An exposed methionine, on a strand whose backbone edge is open to pairing, marks this site on bacterial N-acetylhexosamine 1-kinase. A 72-residue minibinder lays its second strand along that edge and its second helix across the neighboring surface. All structures here are computer models, and every effect on binding is predicted from them rather than measured.

Target: MNVDLQHLAPHFQFRGPIMAAIPYGSGHINDTYKVTVEQGGQPVNYIVQRVNHKVFTKTAELMRNIQRVTEHIRRKLEAIPGSDPSRETLTLIPTTDNNCFYQDKDGNFWRTYIFIEKARTYDTVSSTEQARQAARAFGTFQGMLMDLPGGPLFETIPDFHHTPQRFKRLQDAIKTDSKNRAAKAAAEISFALKRGDSVATVVDGLAAGTLPWRVTHNDTKINNVMLNDDDGRGICVIDLDTVMPGSILYDFGDQVRTTTATAAEDEQDLSKVQFRLDMFEALIRGYLETAGSFLNDEEIRLLPFSGRLITFEIGIRFLTDYLEGDVYFKTHRPDHNLDRCRTQFEMVRQMEEKAEAMEKLLASCLKNR

Starting binder: SLVVFSREDYREFARRFLEENPGRPDESSFQHALSDYADRLIFEIYRALKENGLDPSKFFLLLSDGELTLTA

Each step mutates the parent sequence, meaning the best binder so far.

## Step 1: Pro56Ile and Phe60Leu

Binder loop residue Pro56 has no lasting target contact, while Phe60, on the second strand, rests against target Gln6 and Ile18 through Ala21. How do Pro56Ile and Phe60Leu affect affinity?

Predicted affinity falls sharply, and the parent sequence stays. The binder shifts, bringing Ile56 against target Gln42 and Val44, and Leu60 against target Ile93 and Ile114. Losing the rigid proline, the broad aromatic ring or both may unseat the strand.

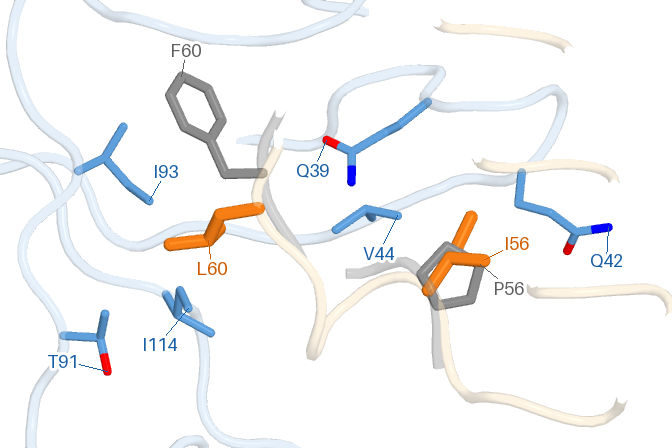
Pro56Ile and Phe60Leu near target Gln42, Val44, Ile93 and Ile114, with the old binder overlaid on the new pose, old side chains gray, new ones orange and target residues blue. These views use one predicted model apiece and draw its polar contacts as dashes; the discussion ignores those that don't recur across predictions.

## Step 2: Tyr46Arg and Ser64Glu

On the binder's helix, Tyr46 touches target Met19 and hydrogen-bonds to Glu38. Its strand residue Ser64 grazes target Met1. Do Tyr46Arg and Ser64Glu hurt or help binding?

They help predicted binding, and both are kept. Arg46 still touches target Met19, adding contact with Pro43, a salt bridge to Glu38 and a hydrogen bond to the Gly41 backbone. Glu64 hydrogen-bonds to target Asn2. Either replacement could be responsible, so the salt bridge cannot claim the gain.

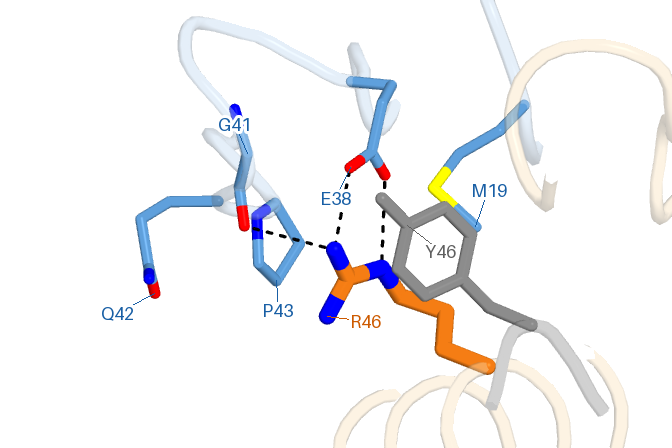
Tyr46Arg beside target Met19, Glu38, Gly41 and Pro43.

## Step 3: Arg46Asp, Phe60Gln and Leu63Glu

Binder Arg46 pairs with target Glu38, and Phe60 covers the target strand. Binder Leu63 touches target Ile22 and Pro23 and shares a backbone hydrogen bond with Ala21. Would you expect Arg46Asp, Phe60Gln and Leu63Glu to loosen the hold?

No, the modelled hold is about the same, and none is kept. Asp46 stays against target Met19 despite the like charge of Glu38, Gln60 hydrogen-bonds to target Gln6, and Glu63 loses the backbone bond. New hydrogen bonds from binder His32 to target Tyr24 and Thr121 may offset the losses.

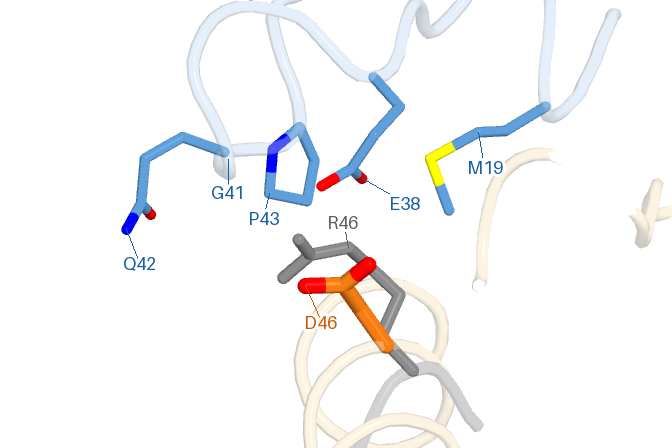
Arg46Asp beside target Met19, Glu38 and Pro43.

## Step 4: Leu61Met

Binder Leu61 pairs its backbone with target Met19 and Ala21 and leans on Ala20. What does Leu61Met do to affinity?

Computed affinity increases, and Met61 joins the parent sequence. Its partners are unchanged, so they do not explain the gain. Flexible methionine may let the strand settle better, as neighboring binder Leu62 regains contact with target Ala21.

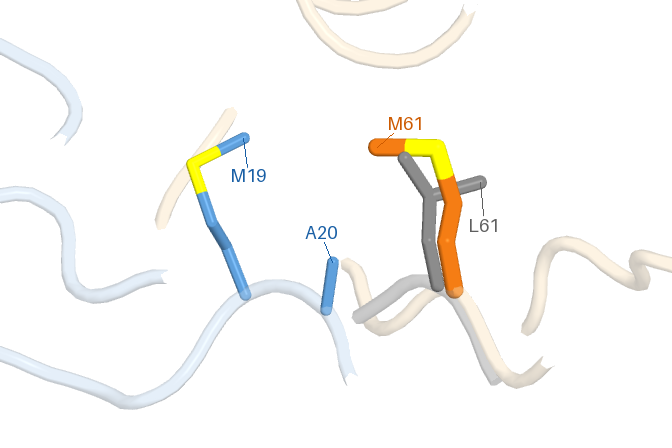
Leu61Met beside target Met19 and Ala20.

## Step 5: Asp26Asn, Arg46Ile and Glu64Leu

Binder loop residue Asp26 hydrogen-bonds to the backbone of target Asp123 and Thr124. Binder Arg46 bridges to target Glu38, while Glu64 now only brushes target Asn2. Do Asp26Asn, Arg46Ile and Glu64Leu help or hurt?

They hurt predicted binding badly and are dropped. Asn26 loses those hydrogen bonds, Ile46 retains only target Met19, and Leu64 scarcely reaches target Val3. Binder Glu27 and Ser28 also lose hydrogen bonds. Neutral asparagine may accept bonds from backbone amides less well than aspartate, unsettling the start of the helix.

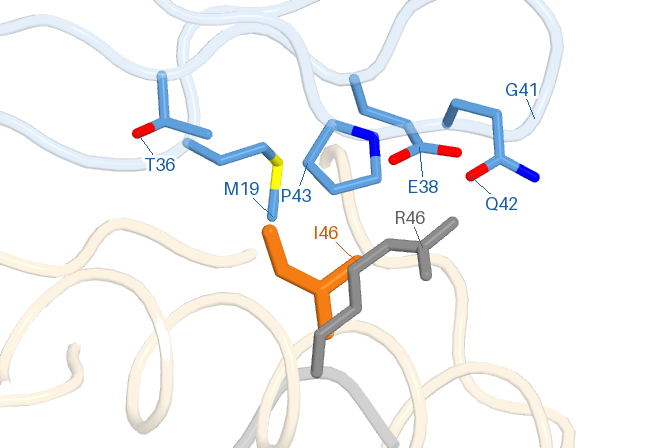
Arg46Ile beside target Met19, Thr36 and Glu38.

## Step 6: Arg46Ile

Binder Arg46 contacts target Met19, Glu38 and Gly41. Would Arg46Ile alone loosen the hold?

No, the predicted hold is essentially unchanged, and arginine stays. Ile46 keeps target Met19, while binder Asp39, Ile42 and Phe43 gain contacts with target Asn45, Thr36 and Pro43, respectively. The salt bridge appears dispensable, so the previous loss probably involves Asp26Asn, Glu64Leu or the combination.

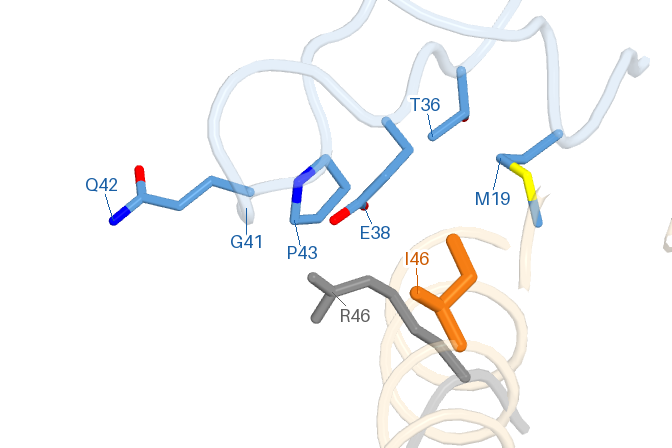
Arg46Ile alone, near target Met19, Thr36, Glu38 and Pro43.

## Step 7: His32Met and Phe59Tyr

Binder helix residue His32 lies against target Arg120 and hydrogen-bonds to it. Phe59, in a binder loop, skims target Ile18 and Met19. How does affinity respond to His32Met and Phe59Tyr?

Predicted affinity decreases, and neither mutation is kept. Met32 touches target Arg120 without the hydrogen bond, while Tyr59 remains peripheral. Losing histidine's polar ring is a plausible cause, though tyrosine's added hydroxyl may also matter.

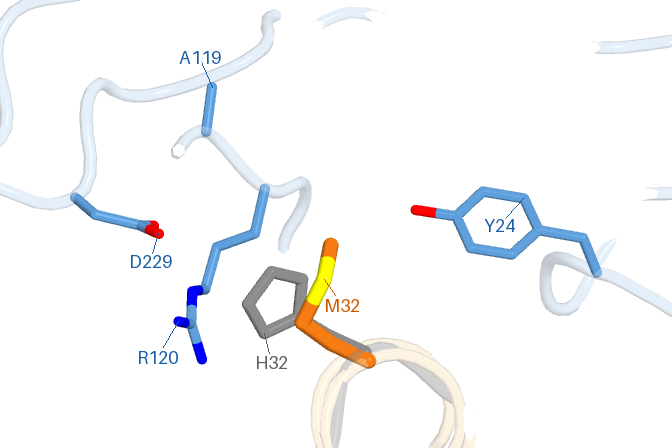
His32Met near target Tyr24 and Arg120.

## Step 8: Lys50Ser

Lys50, on the binder's helix, only just reaches target Gly41. Does Lys50Ser hurt or help binding?

Neither, by prediction, so the parent sequence stands. Ser50 makes no lasting target contact, and the lysine probably has little to lose.

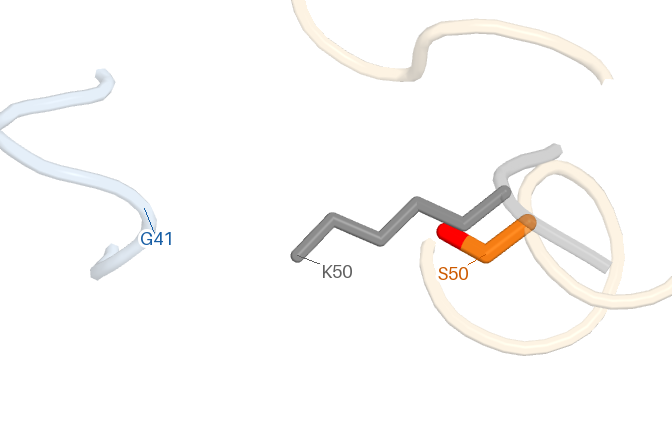
Lys50Ser near target Gly41.

## Step 9: Ser29Gln, Gln31Ser and Ala38Leu

Along the binder's helix, Ser29 grazes target Thr121 and Tyr122, Gln31 meets target Gly25, and Ala38 touches target Ile22. Would you expect Ser29Gln, Gln31Ser and Ala38Leu to loosen the hold?

No, they tighten the modelled hold, and all are carried forward. The longer Gln29 hydrogen-bonds to the target's Thr121 backbone and lies against Tyr122. The shorter Ser31 hydrogen-bonds to the target's Gly25 backbone, and Leu38 offers target Ile22 more nonpolar surface. Each side chain may fit its gap better, but none is tested alone.

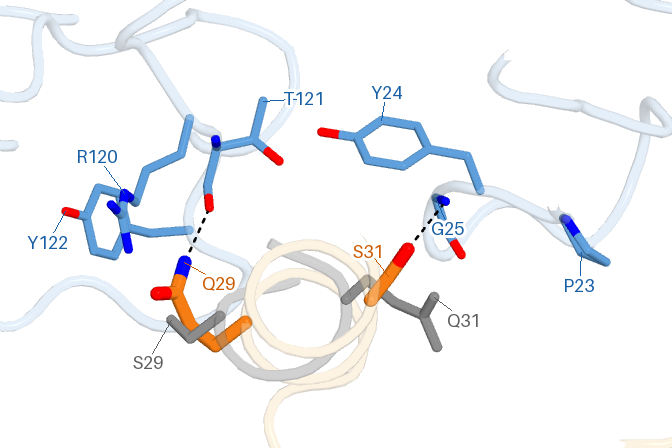
Ser29Gln and Gln31Ser near target Gly25, Thr121 and Tyr122.

## Step 10: Glu27Ala

Early in the binder's helix, Glu27 touches target Ser26 and hydrogen-bonds to His28. Its backbone bonds to target Asp123, whose negative charge it shares. What is the effect of Glu27Ala on affinity?

No discernible effect is predicted, and Glu27 stays. Ala27 keeps only the backbone bond. Relief from charge repulsion may balance the lost side-chain contacts.

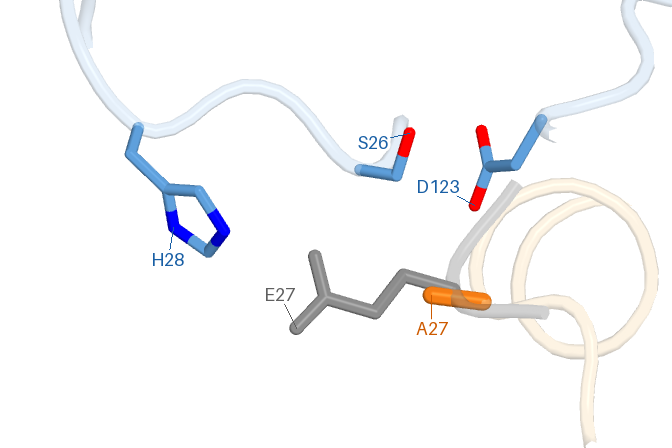
Glu27Ala near target Ser26, His28 and Asp123.

## Step 11: Ser57Met

Binder loop residue Ser57 lightly brushes target Pro17 and Glu38. Does Ser57Met help or hurt?

Neither: computed binding is about level, and serine remains. Met57 sits more fully against both target residues, but this rim may be too exposed to reward extra nonpolar bulk.

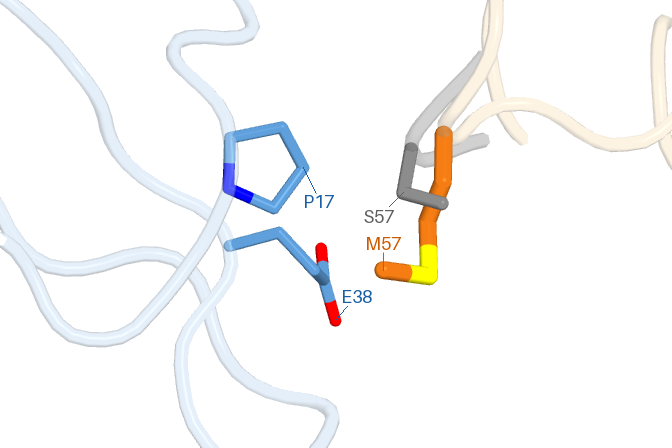
Ser57Met beside target Pro17 and Glu38.

## Step 12: Arg46Leu

Binder Arg46 still rests on target Met19 and bonds to Glu38 and Gly41. Would Arg46Leu weaken the grip?

No, the expected grip is much the same, and the parent sequence stands. Leu46 keeps target Met19, while binder Lys50 takes over the salt bridge to target Glu38. That exchange, with new contacts from binder Asp39 and Phe43, may compensate.

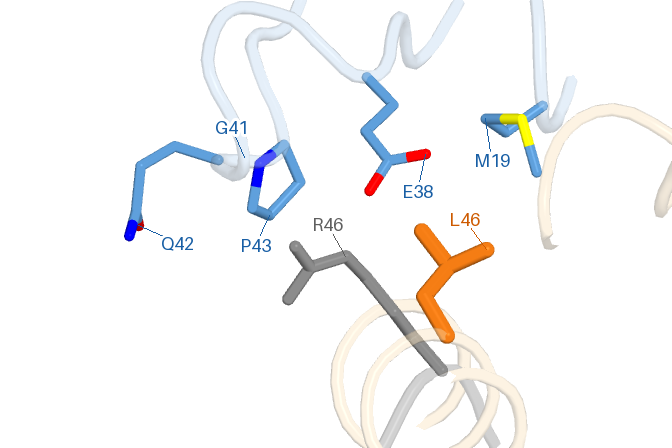
Arg46Leu beside target Met19, Glu38 and Pro43.

## Step 13: Arg46Lys and Phe59Asp

Binder Arg46 pairs with target Glu38, while Phe59 hardly meets target Ile18 and Met19. How do Arg46Lys and Phe59Asp affect affinity?

Predicted affinity drops steeply, and both are discarded. No reliable pose emerges, so contacts cannot explain the loss. Since position 46 tolerates less conservative mutations, Phe59Asp is the likelier cause, perhaps because the ring supports the binder's own fold.

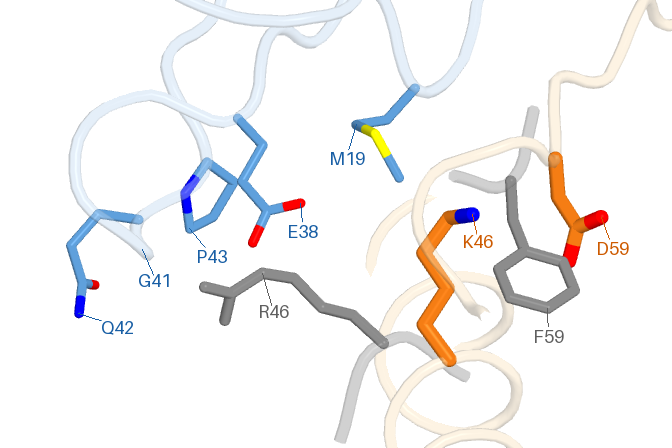
Arg46Lys and Phe59Asp, with target Met19, Glu38 and Pro43.

## Step 14: Phe43Tyr, Phe59Lys and Leu68Thr

In the binder, helix residue Phe43 has no consistent target partner, Phe59 skims target Ile18 and Met19, and third-strand Leu68 grazes target Ile22. Do Phe43Tyr, Phe59Lys and Leu68Thr hurt or help?

They greatly hurt predicted binding, and none is kept. The binder cannot be placed with any certainty. Each mutation adds polarity, which may disturb its hydrophobic core, though their separate effects are unknown.

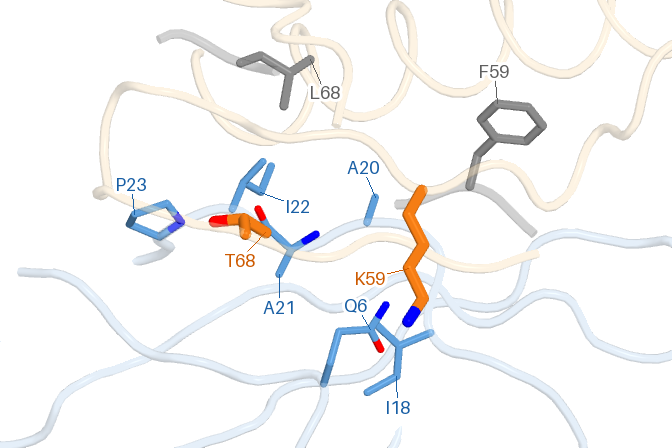
Phe59Lys and Leu68Thr, overlaid on the parent's pose, near target Ile18, Ala20 and Ile22.

## What this target wants

The best design carries Ser29Gln, Gln31Ser, Ala38Leu, Tyr46Arg, Leu61Met and Ser64Glu, and is predicted to bind far better than the start.

Final binder: SLVVFSREDYREFARRFLEENPGRPDESQFSHALSDYLDRLIFEIRRALKENGLDPSKFFMLLEDGELTLTA

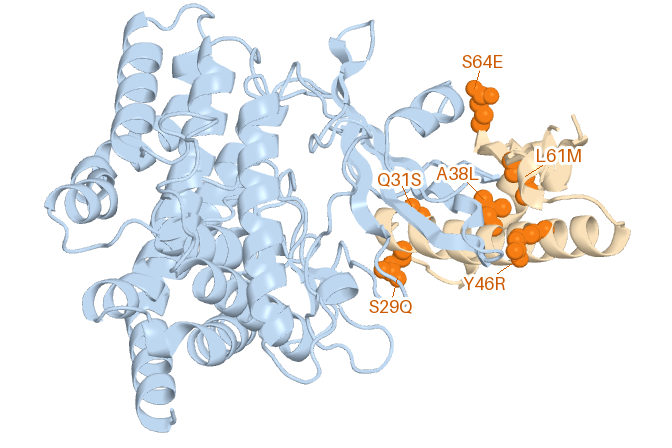
The final complex, with the target pale blue, the binder pale orange and side chains that differ from the start as orange spheres.

The predictions favor a binder strand whose positions 61 and 63 pair with the target backbone at Met19 and Ala21, with methionine preferred over leucine at 61. Nonpolar binder residues Leu38, Ile42 and Phe60 through Leu63 cover the target from Ile18 to Pro23. Binder position 46 touches target Met19 but need not be charged.

Toward the start of the helix, they favor polar side chains of suitable reach. Binder Asp26, Gln29 and Ser31 bond to the target backbone at Asp123, Thr121 and Gly25, respectively. Ser28 joins that network, His32 bonds to target Arg120, and Asp39 pairs with target Lys34.

The predicted losses all come from combined mutations, so the cautions are tentative: avoid removing the hydrogen bonds of binder Asp26 or His32, replacing Pro56 and Phe60 together, or putting a charge at Phe59, however little it touches the target.